Side-chain swaps in a minibinder against protein kinase C

The target is protein kinase C from Rhabditida, a group of nematodes, and the sequence used here may cover just one domain. The binding site spans a set of strands, their neighbouring loops and a stretch of helix.

The target sequence: MTVFNGTAKIRVVEARDLRPTEWSKRFNTNDNETAAQQLDAYVNVDCDEYHVGQTVTRPKTSTPVYNEDYQTDVHNGKVLGFTVFHDCALPPDDFVANCRIVFEDLKMKTVNDIWVDLEPHGQLHLMIEIQGSFSEVLITSSQIYSTQSCNTRVH

The starting design, a 90-residue minibinder: MSEEDRIKKRILNELSEQFYYALEYMPDDLKGSLKRIFTMHVNFLGALFGVDPSEFLNLPRDSDITGRELKEELRRRFREFRRVLERELQ

Every structure and binding outcome here is computed, and none is measured. Each candidate makes one or two swaps in the binder and is compared with the running best, initially the starting design.

1. What does Arg10Glu do to binding? It leaves predicted binding about the same. Position 10, in the binder's first helix, makes no lasting target contact with either side chain, which probably explains why reversing its charge matters so little. The swap is not kept.

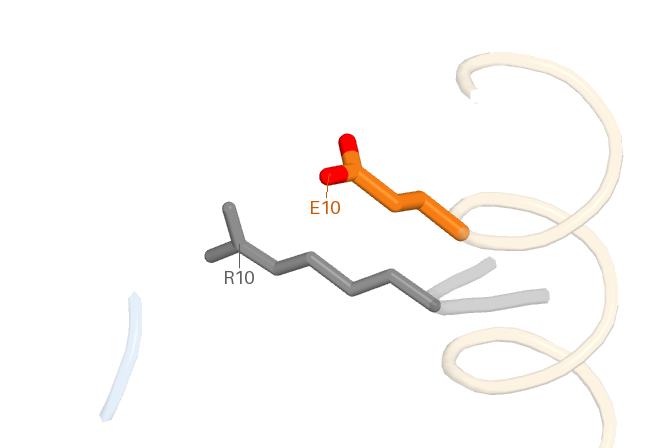
Arg10Glu, with the old side chain gray and the new one orange; target residues, blue in close-ups, are too distant to appear here. Throughout, dashed lines are the polar contacts of just the one model drawn; the text follows the consensus of the predictions, so the two can differ.

2. Does the variant with Glu17Trp and Gln18Ile enhance binding? No, predicted binding falls sharply. In the first helix, Glu17 has no stable partner, while Gln18 rests against target Trp23 and Asp94 and hydrogen-bonds to Asp94 and the Asp93 backbone. The variant cannot be placed reliably on the target, so neither swap can be singled out, and both are dropped.

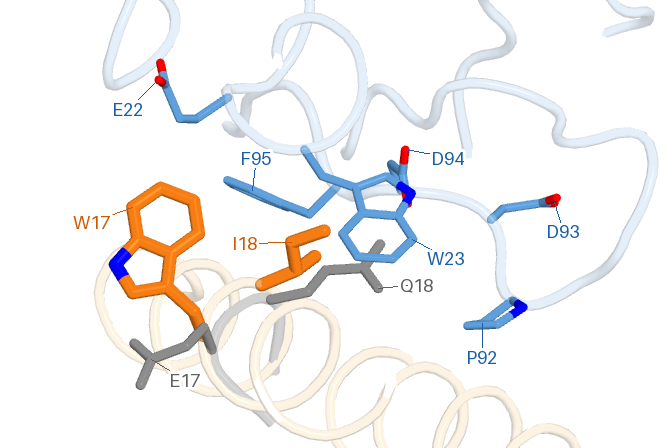
Glu17Trp and Gln18Ile, with target Trp23, Asp93 and Asp94.

3. What verdict do Gln18Lys and Arg36Tyr earn? Neutral, as modelled binding is flat. Lys18 stays against target Trp23, forms a salt bridge with Asp94 and hydrogen-bonds to the Pro92 backbone. In the binder's second helix, position 36 trades a hydrogen bond to target Asn44 for contact with Phe85. The gains may simply balance the losses, and the running best stands.

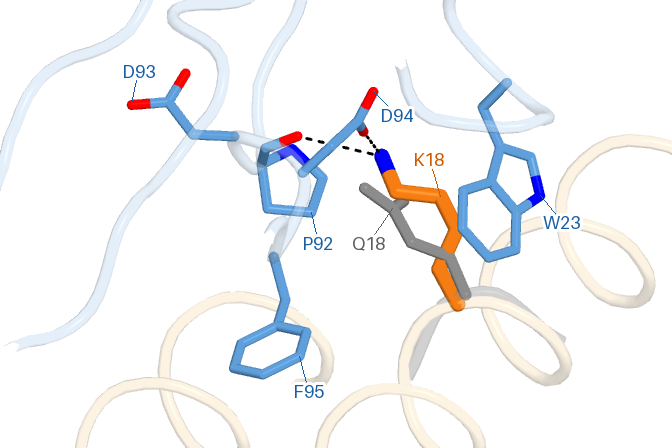
Gln18Lys, with target Trp23, Pro92 and Asp94.

4. What does Phe44Leu do to affinity? It lowers predicted affinity greatly. Phe44, in the second helix, lies against target Pro91 and Pro92, and with leucine no convincing bound arrangement emerges. Aromatic rings stack well on prolines, so the smaller, branched leucine probably lacks the flat face this loop needs. Phe44 stays.

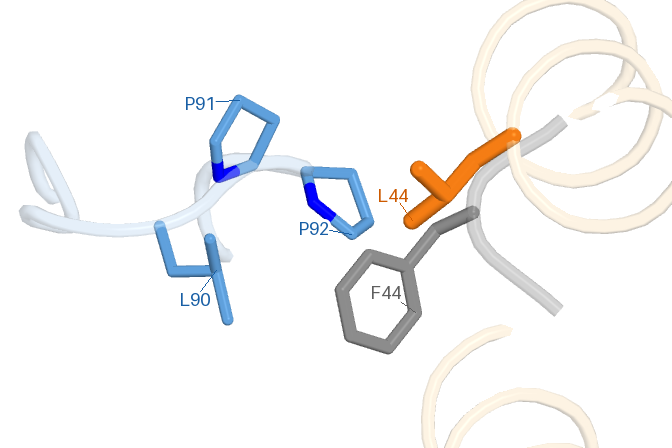
Phe44Leu, with target Leu90, Pro91 and Pro92.

5. Does Gln18Gly give the target a stronger partner than the running best? No, an equivalent one is predicted, and it is not kept. Glycine only grazes target Trp23 and gives up the hydrogen bonds to Asp93 and Asp94. Those bonds therefore look dispensable, which suggests that candidate 2 suffers from what it adds more than from losing glutamine.

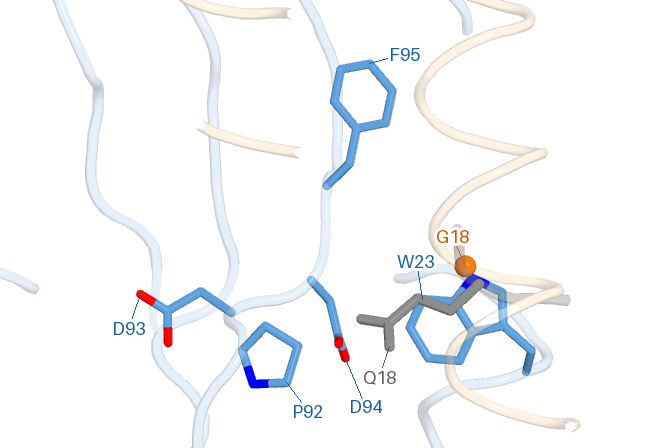
Gln18Gly, with target Trp23, Asp93 and Asp94.

6. How do Met26His and Gly32His affect binding? They leave computed binding essentially unchanged. In the loop between the binder's first two helices, His26 keeps methionine's contact with target Phe95 but loses Asn98. In the second helix, where Gly32 only brushed the target, His32 reaches its Asp46, Glu49 and His51. It hydrogen-bonds to Asp46 while binder Ser33 stops doing so, perhaps an even exchange. Neither swap is kept.

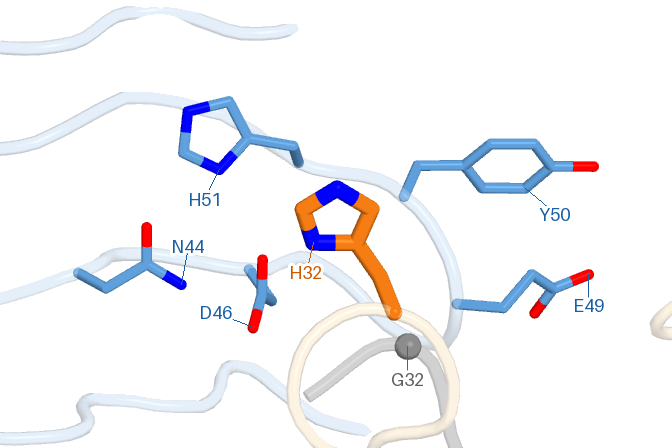
Gly32His, with target Asp46, Glu49 and His51.

7. Do Asp29Tyr and Met40Lys enhance binding? No, they reduce it in the model. Binder loop residue 29 gives up a salt bridge with target Arg100 to touch Val79, while position 40, in the second helix, leaves target Phe85 for a salt bridge with Asp93. The binder also shifts on the target. Either swap could be responsible, and both are dropped.

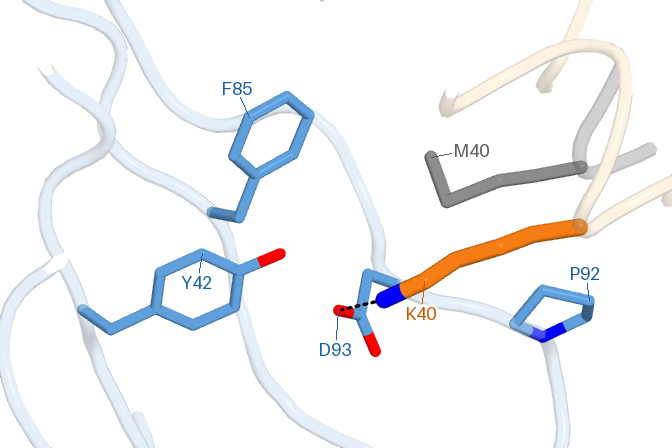
Met40Lys, with target Phe85, Pro92 and Asp93.

8. What is the verdict on Leu30Ile with Arg36Pro? Unfavourable, as predicted binding goes down. In the binder's loop, Leu30 touches target Val79 and Gly81, but isoleucine reaches only Val79. Pro36 loses arginine's hydrogen bond to target Asn44 and, lacking a backbone amide hydrogen, may distort the second helix. The effects cannot be separated, and the pair is set aside.

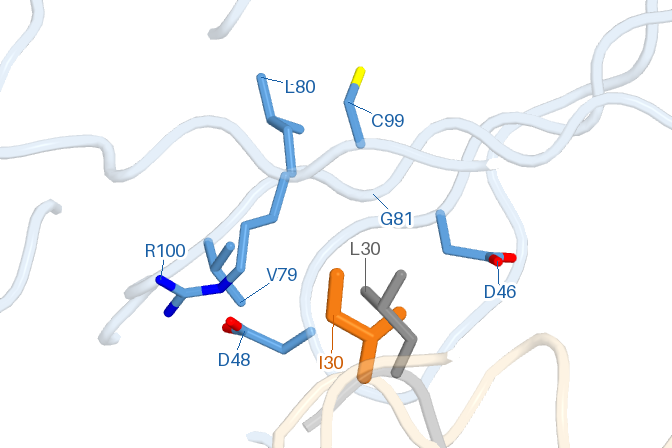
Leu30Ile, with target Val79 and Gly81.

9. What happens to affinity with Arg36Tyr and Met40Ile? It is predicted to fall. Tyr36 again leaves target Asn44 for Phe85, while position 40 moves from target Phe85 to Pro92. Because Tyr36 is tolerated in candidate 3, suspicion falls on isoleucine, which is shorter and stiffer than methionine, though it is not tested alone. Neither swap is kept.

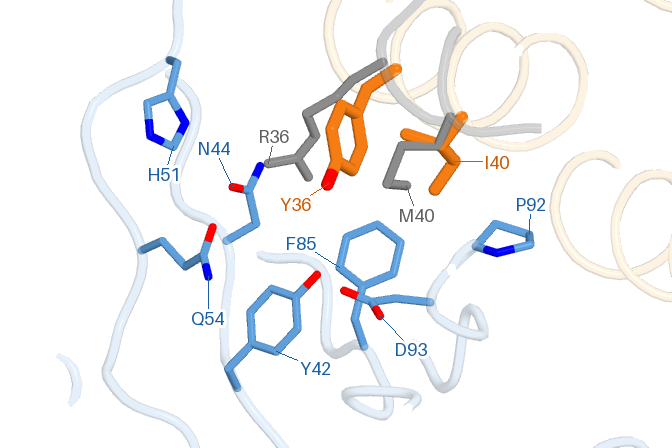
Arg36Tyr and Met40Ile, with target Asn44, Phe85 and Pro92.

10. Does Phe44Tyr make a stronger partner? No, a comparable one is expected. Tyrosine holds on to target Pro91 and Pro92 and adds Phe27, while binder Glu14 loses its salt bridge with target Arg26. Set beside the leucine result, this suggests that the aromatic ring is what matters at position 44. The starting design remains the running best.

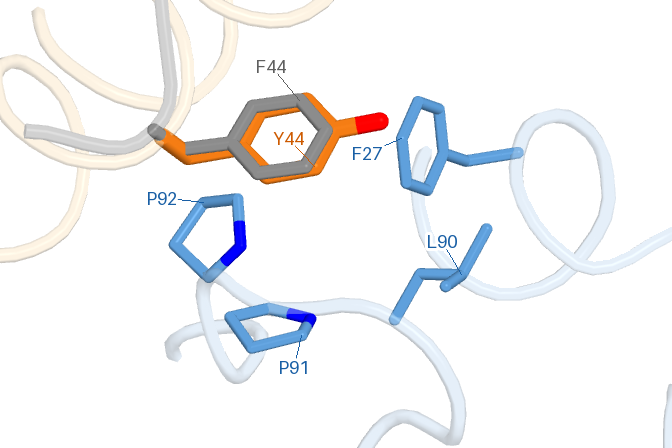
Phe44Tyr, with target Phe27, Pro91 and Pro92.

11. What does Asp62Ser do to binding? It enhances predicted binding. Asp62, in a binder loop, holds a negative charge close to the negative Glu49 of the target. Serine keeps the contact without the charge, so relief of repulsion is the likely explanation. Binder Arg36 also gains a salt bridge with target Asp46. This candidate becomes the running best.

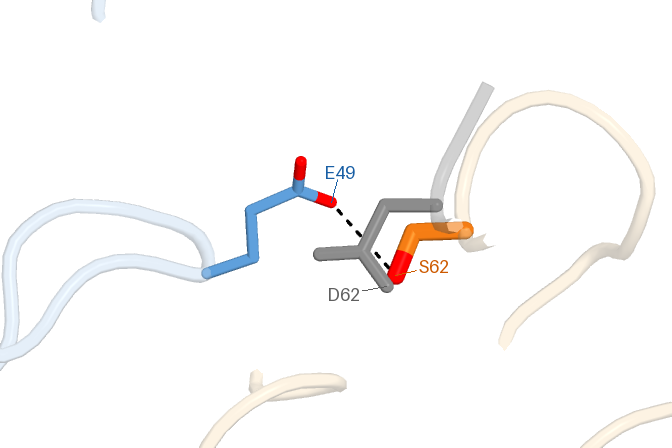
Asp62Ser, with target Glu49.

12. Does the variant with Leu15Val and Arg36His enhance binding? No, modelled binding is about the same. In the first helix, the smaller valine still meets target Pro92. His36 loses arginine's salt bridge with target Asp46 and finds no lasting replacement, which suggests that this bridge contributes little. Neither swap is carried forward.

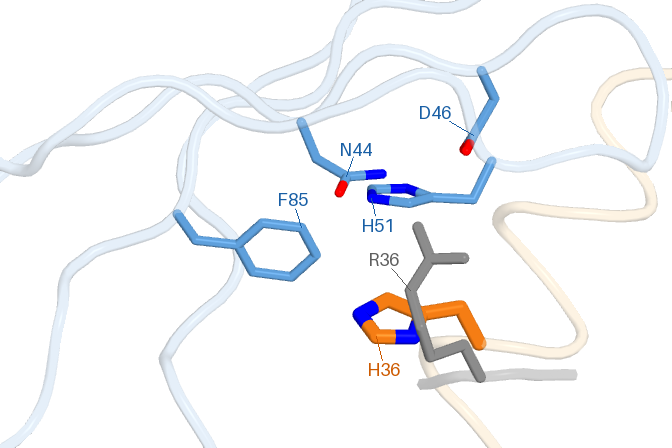
Arg36His, with target Asn44, Asp46 and Phe85.

13. What verdict do Leu15Phe and Leu30Tyr receive? Strongly unfavourable, as predicted binding drops steeply. Leu15 sits against target Pro92, and Leu30 against target Val79 and Gly81. Larger rings may crowd either spot, but the variant yields no dependable complex, so its contacts cannot settle the matter. Both leucines stay.

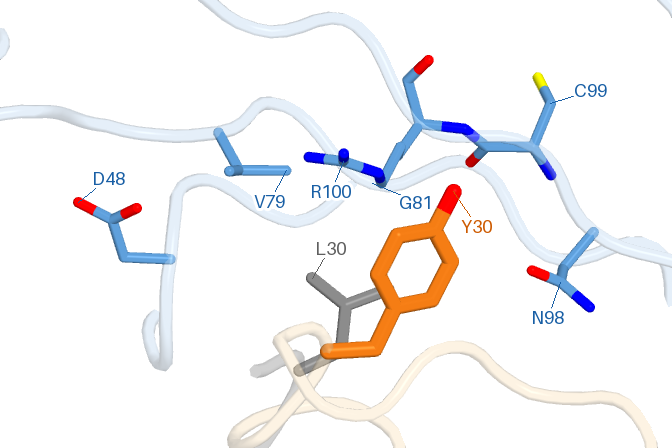
Leu30Tyr, with target Val79, Gly81 and Arg100.

14. What do Ala22Ile and Ser33Asn do to affinity? They lower it greatly in the prediction. In the first helix, Ile22 touches target Phe95 as alanine did, but binder Tyr21 loses that ring and Gln18 no longer rests on target Asp94, which hints at crowding. In the second helix, position 33 moves its hydrogen bond from target Asp46 to Thr83. Either swap may contribute, and both are dropped.

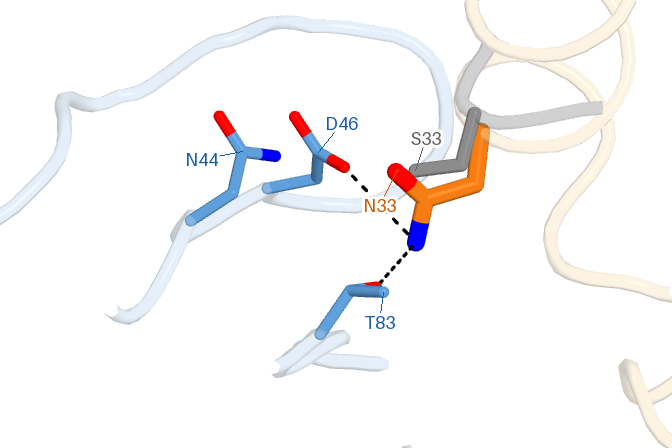
Ser33Asn, with target Asn44, Asp46 and Thr83.

15. Do Pro27Asn and Ser33Ile give the target a stronger partner than the running best? Yes, a far stronger one is predicted. In the binder's loop, Pro27 simply leans on target Asn98 and Arg100, whereas asparagine keeps the Arg100 contact and makes both backbone and side-chain hydrogen bonds with Asn98. Ile33 exchanges serine's hydrogen bond to target Asp46 for packing across Asn44, Thr83 and Phe85. Binder Tyr25 and Gly32 also gain backbone hydrogen bonds, to target Asn98 and Glu49 respectively. Removing proline may let the loop pair with the target strand, and isoleucine may bury more surface. Both swaps join Ser62 in the running best.

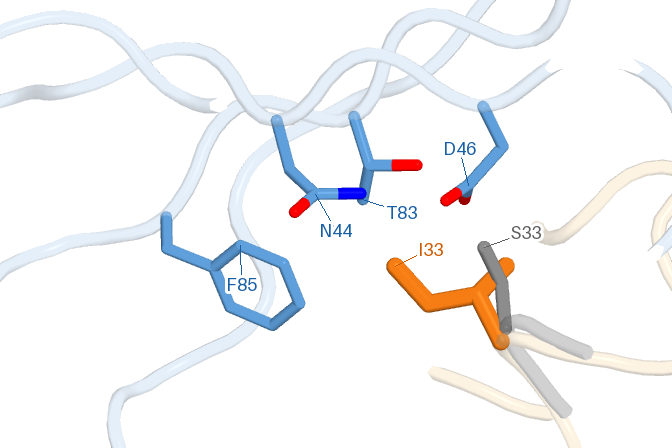
Ser33Ile, with target Asn44, Asp46, Thr83 and Phe85.

16. How do Tyr25Asp and His41Tyr affect binding? They severely impair computed binding. At the end of the first helix, Tyr25 touches target Phe95 and Pro120 and has a backbone hydrogen bond to Asn98. Aspartate keeps only Phe95, and binder Tyr21 loses target Thr21 and Phe95. In the second helix, Tyr41 meets target Pro92 as histidine did. A small charged residue on a nonpolar patch is a plausible cause, though the larger Tyr41 may share the blame. Neither is kept.

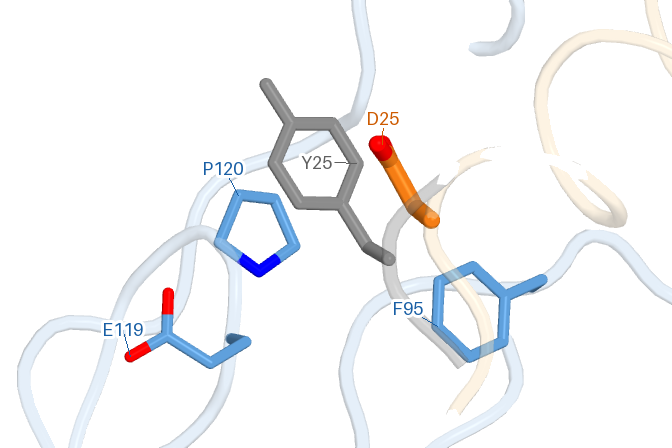
Tyr25Asp, with target Phe95, Glu119 and Pro120.

17. Do Gly32Lys and Met40Glu enhance binding? No, they are predicted to reduce it. Lys32 retains the backbone hydrogen bond to target Glu49 and also lies against that residue. Met40 rests on target Pro92 in the running best, but glutamate hardly reaches Pro92 or Asp93, whose like charge may repel it. Binder Ile33 also slips off target Thr83 and Phe85. The pair is dropped.

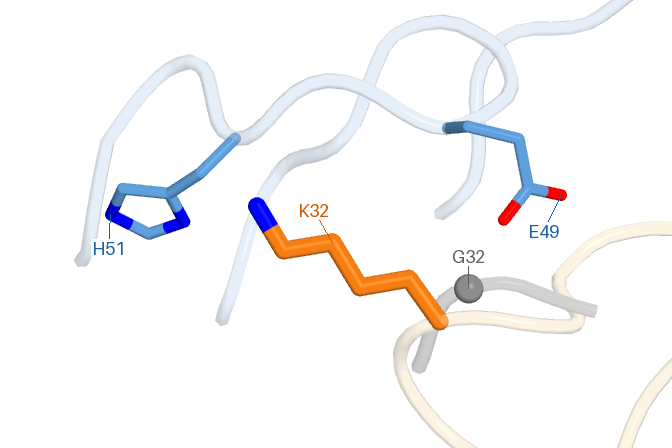
Gly32Lys, with target Glu49 and His51.

18. What is the verdict on Gly32Lys with Ile33Ala? Neutral, as predicted binding is about level. Lys32 trades the backbone hydrogen bond for contact with target Asp46 and Glu49. Ala33 gives up isoleucine's packing and only skims target Asp46 and Thr83, but binder Arg36 and Met40 now meet target Phe85, perhaps compensating. Binder Asn27 loses its side-chain hydrogen bond while keeping the backbone one. This hints that Glu40 is the main liability in candidate 17, and that the gain in candidate 15 does not rest on Ile33 alone. The running best stands.

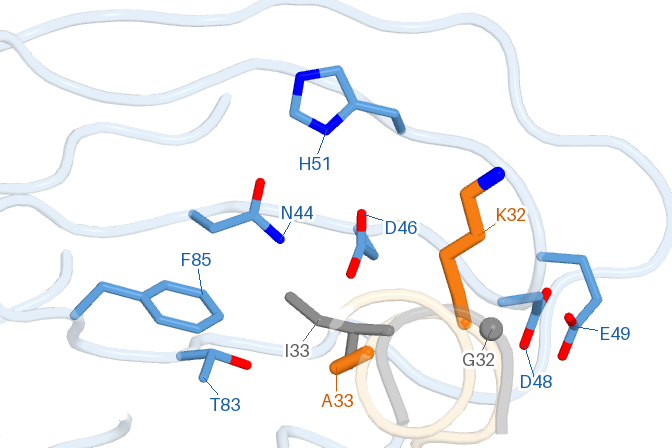
Gly32Lys and Ile33Ala, with target Asp46, Glu49, Thr83 and Phe85.

The best design overall is candidate 15, which carries Pro27Asn, Ser33Ile and Asp62Ser and is predicted to bind far better than the start.

Its sequence: MSEEDRIKKRILNELSEQFYYALEYMNDDLKGILKRIFTMHVNFLGALFGVDPSEFLNLPRSSDITGRELKEELRRRFREFRRVLERELQ

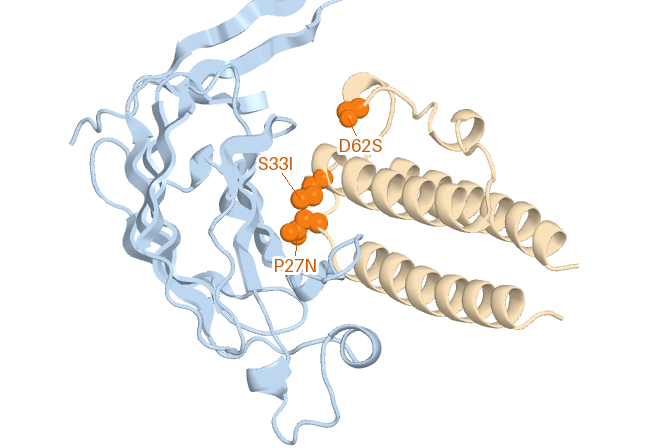
The final complex, with the target pale blue, the binder pale orange and the side chains of Pro27Asn, Ser33Ile and Asp62Ser as orange spheres.

So what does this target want? The predictions favour covering its exposed rings. Binder Leu15, Met40, His41 and Phe44 gather around target Pro92, and position 44 appears to need an aromatic side chain, either phenylalanine or tyrosine. Binder Tyr21, Ala22, Tyr25 and Met26 cover target Phe95, while binder Ile33 and Ile37 cover target Phe85. Among the polar contacts, the predictions favour a neutral serine at 62 beside target Glu49, and an asparagine at 27 that hydrogen-bonds to target Asn98, although its benefit is not separated from that of Ile33. Positions 10, 18, 32 and 36 each accept some very different side chains.

The clearest things to avoid are a negative charge at 62 and the loss of the ring at 44. Paired swaps add more tentative warnings from the predictions: extra bulk at 22, aromatic rings at 15 and 30, tryptophan at 17 with isoleucine at 18, aspartate at 25, proline at 36, and charged or branched replacements for Met40.